# Fitting a nanobody to a four-helix bundle

The target is a four-helix bundle protein from the bacterial candidate phyla. Its site is a helical surface where aromatic side chains, leucine and glycines lie among charged residues, most of them acidic.

Target sequence: MRNPLGYKVLRTYQQGEEIYDLVKRFTSTHLHLMSDSRLIGHMDDSARSIPRNIAEGYGRNNTKQYYEFLGFSFGSLLELLEDSLELEKDIKGGRRKTKDDNGALKELSIIIKLCFGEKTMLTNQMDRIEKMVWEQGLMSQNQKLAKIMEENKRKNEQFDKWLKTIVRK

Starting nanobody: QVQLVETGGGLVQAGGSLRLSCATSGFTLRLSNTGWYRQAPGKERELVASIVITGKLIYADSVKGRFTISRDNAKNTISLEMNSLKPDDTAVYYCNIRDFSRGGSNNWGQGTQVTVSS

Structure prediction before any mutation:
Amino acid sequence: MRNPLGYKVLRTYQQGEEIYDLVKRFTSTHLHLMSDSRLIGHMDDSARSIPRNIAEGYGRNNTKQYYEFLGFSFGSLLELLEDSLELEKDIKGGRRKTKDDNGALKELSIIIKLCFGEKTMLTNQMDRIEKMVWEQGLMSQNQKLAKIMEENKRKNEQFDKWLKTIVRK
Amino acid sequence: QVQLVETGGGLVQAGGSLRLSCATSGFTLRLSNTGWYRQAPGKERELVASIVITGKLIYADSVKGRFTISRDNAKNTISLEMNSLKPDDTAVYYCNIRDFSRGGSNNWGQGTQVTVSS
């Protein structure tokens, strides 16, 4: 069931998109200093990468590659979470002022909560995919090759069918 | 730039213990899959133990209960405690890092020889 655009129904993808939308709003609203340009870029890029790597990995025919792209997504999530926690700490501790500290902290709290939820969901997704890779490693060499070829053919056919229904809309 | 240097290999009698260490520089270990692999002569390189980016510990079945992997992000080190060593553990042991903050390519050390005599 790996339609290349089927990633849009994944909870990890949907929450990743929500995180990205909130981060873009946060950085454009609350990070105004010239010295913030690197932080803004890093947070926006990290947040964008969470859902994009999920989508990229989902479109791969190779389960091992899918796992690797989920690793990229997880890494981006950890970077965003670290930046968000450090920023929250700095604002609460008075080391950083914004035009609206209370508003900034409220938005950061929401972003941080969603990042922890995303971390849990991505961990579970990566664990499930890893088990699929392990099961393939237990098959005989001939069985592994035949199974991989059959799965790739099936996934390509499912993608083509799904694409026709989406494109014709 | 990036470096991985394995130490702690050597000759040990069966039943003995060794501790391997991988000193790293240029990596963000908390954003990485890290681990130990080994390769015996004429065989393919195989996973021994890993700490993946999620924090999950993975061990080969042949070493479970005898080997312990650890990672110290502050010291930039990855360690492998090897107990109850067997002649079948004889191999070159390699440290591996896949750093997802740096494009995710595999990086390998030079390896350290572990020889377990009967």

All structures and outcomes here are computed predictions, with no affinity measurements behind them. Residues are numbered sequentially along each chain, not by an antibody scheme. Each step makes replacements in the template, the best binder so far, within its three binding loops, CDR1 to CDR3.

## The contacts of the three loops

Problem 1. Binder K56 forms salt bridges with target D127 and E130, and I58 grazes E130. In CDR3, R98 pairs with target E68, while F100 rests on target G71 and F72. How does K56→Y/I58→Y/R98→K/F100→Q fare?

Solution. It ranks worse, and no reliable binding arrangement emerges. Losing the charge at 56 or the ring at 100 could be responsible, but the four replacements cannot be separated.

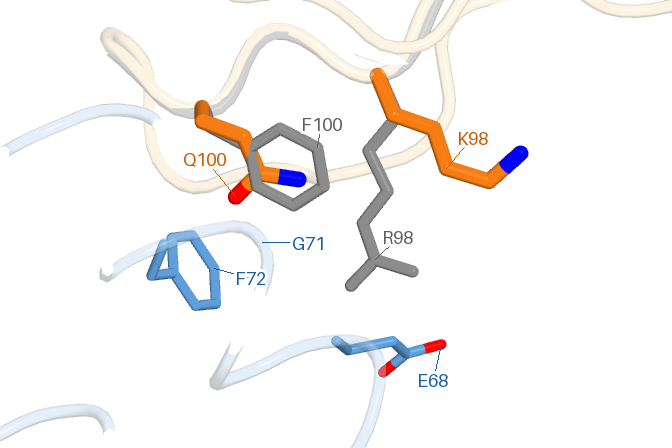
F100→Q/R98→K on the template's pose near target E68, G71 and F72, with old side chains gray, new ones orange and target residues blue. Dashes in these pictures mark polar contacts in a single prediction; the text follows the consensus of the predictions, so the two can differ.

Problem 2. Binder L31 lies against target G75, L78 and E79, and binder T54 against target F74, T123 and M126. What follows from L31→K/T54→A?

Solution. The pair is predicted to diminish binding. The binder's placement is uncertain, but lysine may suit the partly nonpolar patch poorly, and alanine offers less packing surface than threonine.

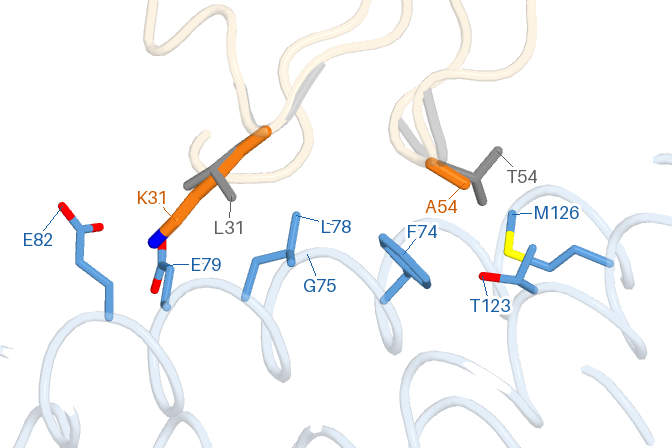
L31→K/T54→A on the template's pose, with target F74, G75, L78, E79, T123 and M126.

Problem 3. In CDR2, I58 only just reaches target E130. What does I58→Y do alone?

Solution. The modelled interface improves, and this becomes the template. Y58 lies against target E130 and hydrogen-bonds to D127, suggesting that a longer side chain with a polar tip suits this acidic patch. Binder K56 loses its salt bridge to E130 but gains packing against target T123 and D127.

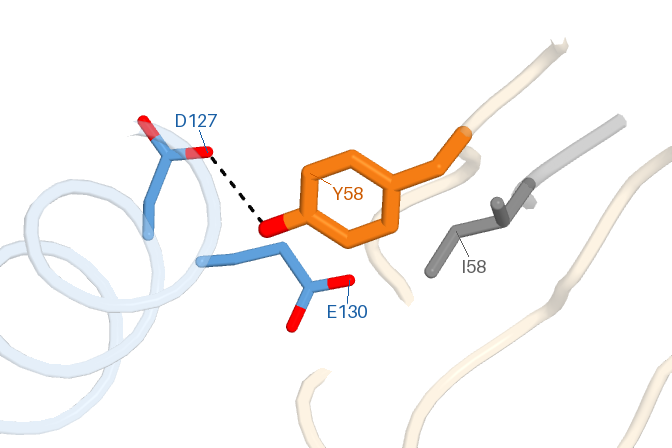
I58→Y beside target D127 and E130.

Problem 4. Binder L31 touches target G75, L78 and E79. In CDR2, I53 meets target F74, K56 meets T123 and D127, and Y58 meets D127 and E130. How does L31→W/I53→K/K56→Y/Y58→W compare?

Solution. It ranks far worse, with no dependable pose. Added bulk, a charge beside target F74 and the loss of the D127 salt bridge are all plausible causes.

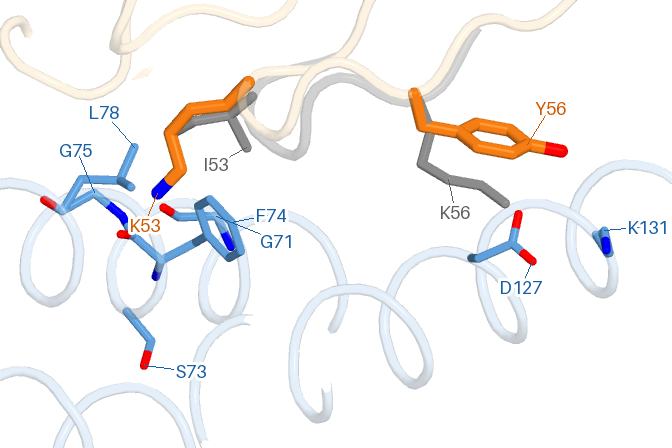
K56→Y/I53→K on the template's pose, near target F74, L78, D127 and K131.

Problem 5. Binder I53 sits against target F74. What is the effect of I53→Q?

Solution. This single replacement is expected to reduce affinity sharply, and the binder can no longer be placed with confidence. The aromatic surface probably needs a hydrophobic partner, since burying an amide costs hydrogen bonds to water.

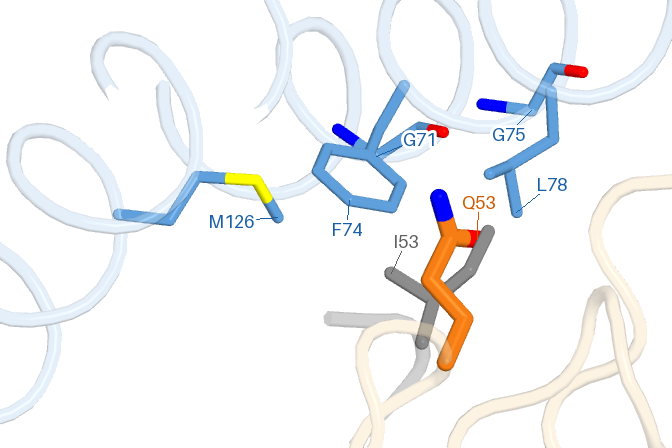
I53→Q on the template's pose, among target F74, G75, L78 and M126.

Problem 6. Binder T28 in CDR1 and S101 in CDR3 make no lasting contact. In CDR2, V52 brushes target Y67, and Y58 engages target D127 and E130. Where does T28→S/V52→T/Y58→I/S101→K rank?

Solution. It ranks far better, and all four replacements enter the template. The binder shifts: T52 and I58 lie against target E130, while K101 skims target F72 and E79. Binder N33 gains a hydrogen bond to target Y67, and R98 now touches F72. Binder K56 gives up its contact with target T123 and its salt bridge to D127. The new seating may outweigh the lost tyrosine, though no single replacement can take the credit.

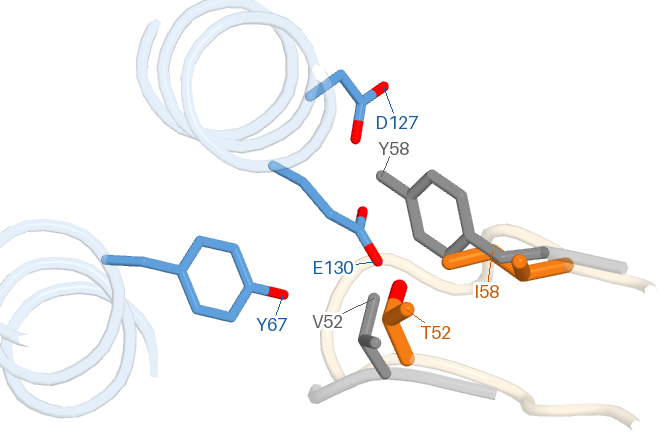
Y58→I/V52→T with target Y67, D127 and E130.

## CDR1 and the edges of the site

Problem 7. Binder R30 forms a salt bridge with target E82, and binder N33 hydrogen-bonds to target Y67. What happens with R30→Y/N33→G?

Solution. The modelled interface deteriorates greatly. In a shifted pose, Y30 meets target L78 and hydrogen-bonds to E82, but G33 holds no contact and binder I53 leaves L78. Losing the Y67 bond or loosening the loop with glycine may be costly, although tyrosine could also contribute.

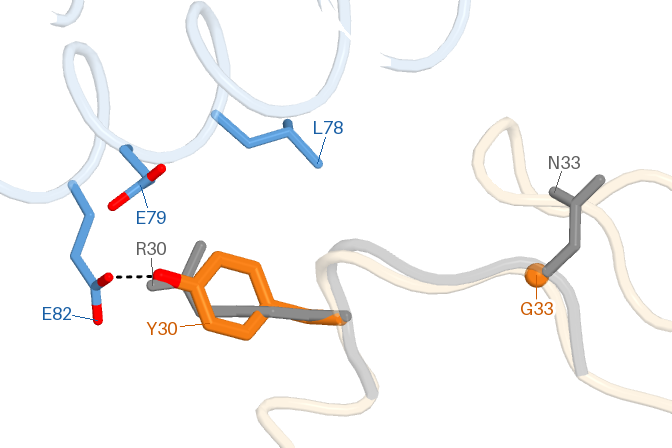
R30→Y/N33→G, with the old binder laid onto the new pose, near target L78, E79 and E82.

Problem 8. Binder L31 contacts target L78 and E79, while D99 in CDR3 grazes target F72. What does L31→V/D99→S change?

Solution. The ranking is about level, so the template stays. V31 settles against target G75 instead, S99 still grazes F72, and binder R98 loses its packing against target E68. A smaller hydrophobic residue appears acceptable at 31.

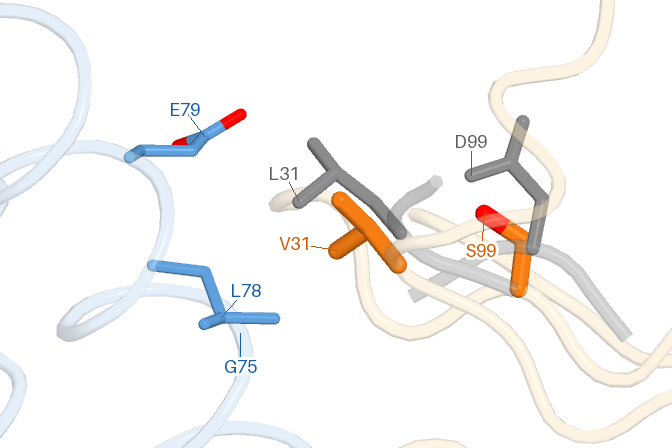
L31→V/D99→S with target G75, L78 and E79.

Problem 9. Binder T34 has no stable contact, and T52 rests on target E130. In CDR3, D99 brushes target F72, and K101 brushes both F72 and E79. How does T34→I/T52→V/D99→N/K101→S fare?

Solution. Predicted binding hardly changes, and none is kept. V52 lightly touches target Y67 and E130, while N99 and S101 keep the glancing contacts. Binder K56 gains a salt bridge to E130 as I58 loses its packing there, perhaps an even trade. Neither T52 nor K101 seems essential.

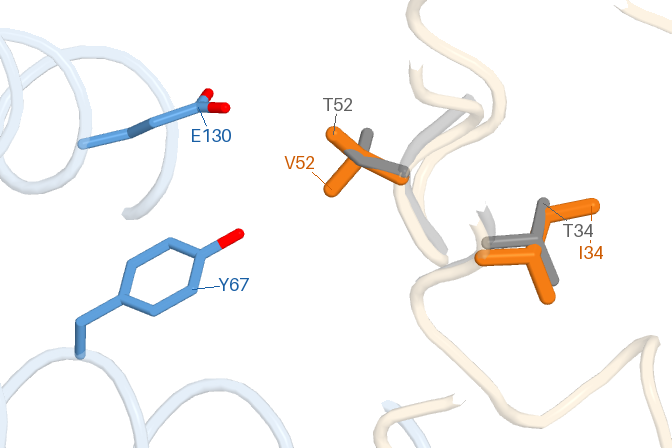
T52→V/T34→I with target Y67 and E130.

## The acidic patch and the F72 surface

Problem 10. In CDR2, L57 makes no persistent contact, and I58 lies against target E130. What comes of L57→I/I58→R?

Solution. This step is predicted to boost binding and becomes the template. R58 keeps the packing against E130, adds a salt bridge to it and reaches target W134. Arginine's positive, flat end suits both an acid and an aromatic ring. Since I57 still makes no lasting contact, R58 is the likelier contributor, though it is not tested alone.

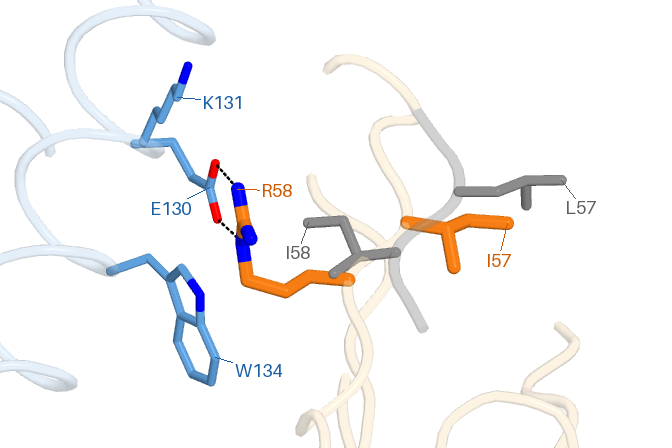
I58→R/L57→I near target E130, K131 and W134.

Problem 11. Binder F100 covers target E68, G71 and F72. How does F100→W compare?

Solution. Tryptophan is disfavored by the calculation. It touches target Y67, G71 and F72 and hydrogen-bonds to the E68 backbone, while binder K101 pairs with target E79. However, binder I53 trades target L78 for M126, and binder R58 and R98 lose packing against E130 and F72 respectively. The larger ring may win its own contacts at the expense of the overall fit.

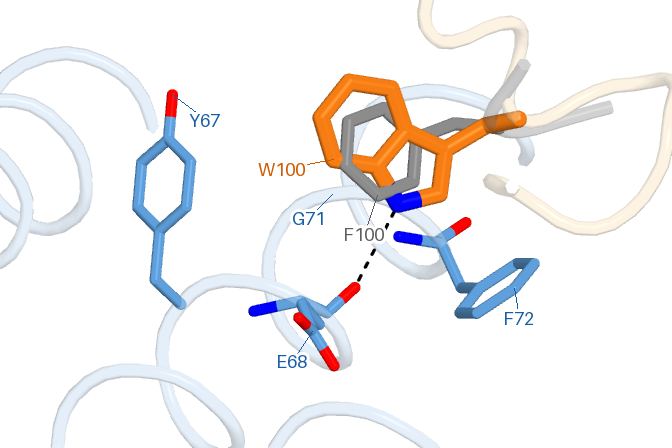
F100→W with target Y67, E68, G71 and F72.

Problem 12. In CDR3, D99 and G104 both skim target F72. What is expected of D99→N/G104→N?

Solution. It ranks far worse. N104 presses against F72, binder N99 and R98 lose contact with that ring, and K56 loses its packing against target D127. New contacts from binder L31 to target G75 and from K101 to E79 do not compensate. Because D99→N is tolerated among the replacements of step 9, suspicion falls on 104, where the loop may need glycine's small size or flexibility.

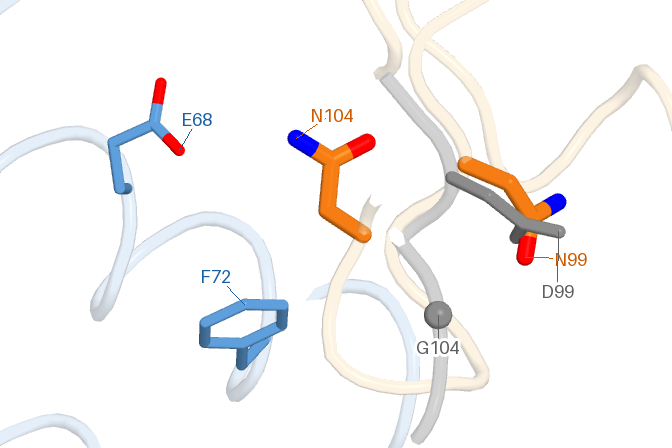
G104→N/D99→N beside target E68 and F72.

Problem 13. Binder R58 pairs with target E130 and leans on W134, while binder K101 grazes target F72 and E79. What does R58→I/K101→G do?

Solution. The pair is expected to reduce affinity. I58 scarcely reaches E130, and G101 has no regular partner. This agrees with step 10 on the likely value of arginine at 58, although glycine at 101 may share the blame.

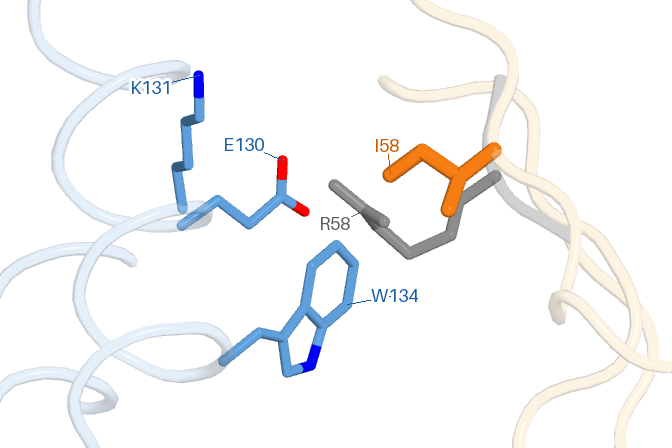
R58→I near target E130, K131 and W134.

## The rim and the centre

Problem 14. Binder R30 makes a salt bridge with target E82. How does R30→L fare?

Solution. Predicted affinity is essentially unchanged, and the template keeps arginine. L30 merely brushes target L78, so the salt bridge seems to add little, as is common when water competes for the charges. This also points toward N33→G in step 7, without proving it responsible.

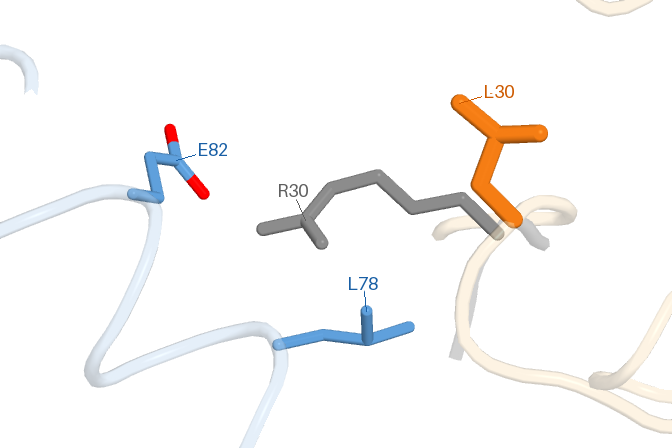
R30→L with target L78 and E82.

Problem 15. Binder N33 bonds to target Y67, and K56 and R58 together cover target D127, E130 and W134. Binder F100 lies over target E68, G71 and F72. Where does N33→M/K56→Y/R58→L/F100→M rank?

Solution. The calculation strongly disfavors it and yields no trustworthy pose. Removing a hydrogen-bonding amide, two positive charges and an aromatic ring probably weakens several anchors at once.

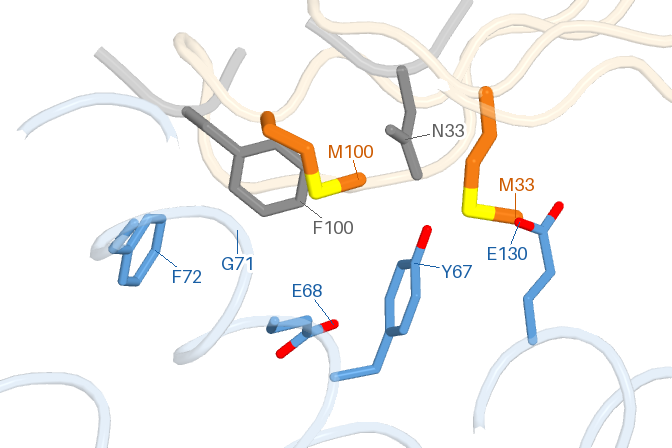
F100→M/N33→M with target Y67, E68, G71 and F72.

Problem 16. Binder N33 meets target Y67, I53 meets F74 and L78, and R58 meets E130 and W134. Binder T54 nestles among target F74, T123 and M126 and hydrogen-bonds to D127. What follows from N33→R/I53→S/T54→H/R58→F?

Solution. A large loss of binding is predicted, and the pose is too uncertain to read. A polar residue at 53 recalls step 5, but crowding at 33 or 54, or the lost charge at 58, could also matter.

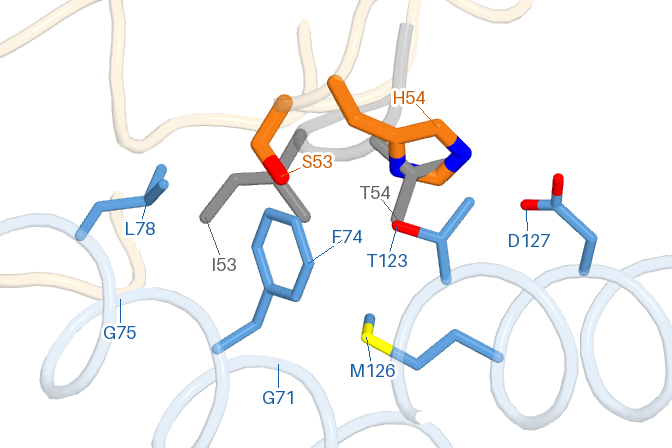
T54→H/I53→S on the template's pose, near target F74, L78, T123, M126 and D127.

Problem 17. Binder R30 pairs with target E82, and R102 in CDR3 sits near the like charge of target R48. What is the effect of R30→T/R102→K?

Solution. It ranks about the same and is not kept. T30 grazes target L78, and K102 just reaches target D45. Eased repulsion might offset the lost salt bridge, but step 14 suggests that both effects are small.

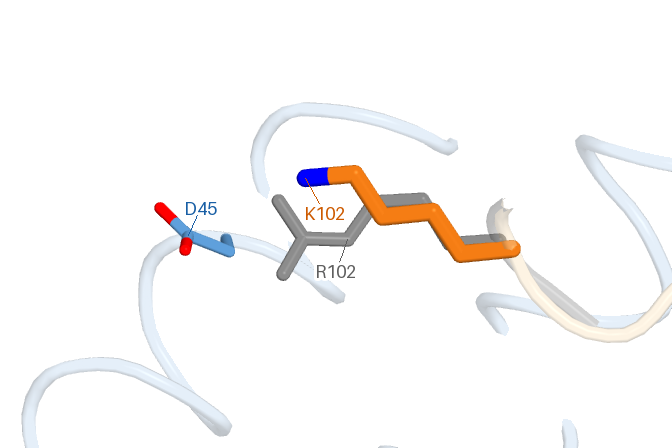
R102→K beside target D45.

## The whole interface

The best design is the template from step 10. It carries T28→S/V52→T/L57→I/I58→R/S101→K, ranks far better than the start and has a confidently predicted interface.

Final nanobody: QVQLVETGGGLVQAGGSLRLSCATSGFSLRLSNTGWYRQAPGKERELVASITITGKIRYADSVKGRFTISRDNAKNTISLEMNSLKPDDTAVYYCNIRDFKRGGSNNWGQGTQVTVSS

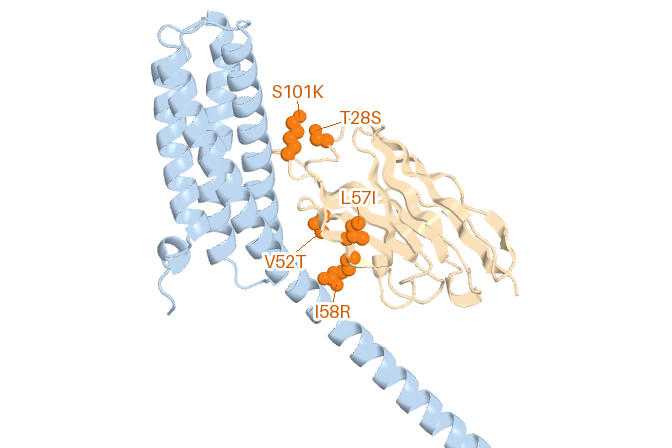
The final complex, with the target pale blue, the binder pale orange and side chains that differ from the start as orange spheres.

The predictions favor a hydrophobic centre, with binder I53 against target F74 and L78, and binder F100 over target G71 and F72. Around it, on evidence from combined replacements, they favor leucine or valine at 31 and compact hydrogen-bonding residues at 33 and 54, facing target Y67 and D127. At the acidic patch they favor R58 reaching target E130 and W134, with binder K56 alongside. Binder R98 pairs with target E68, and the untested framework residues E44 and L47 meet target K144 and W134.

Binder positions 30, 99 and 102 appear more forgiving. The predictions argue against a polar residue at 53, tryptophan at 100 and probably a larger residue in place of G104. They favor keeping the loops seated together over adding a contact that displaces others.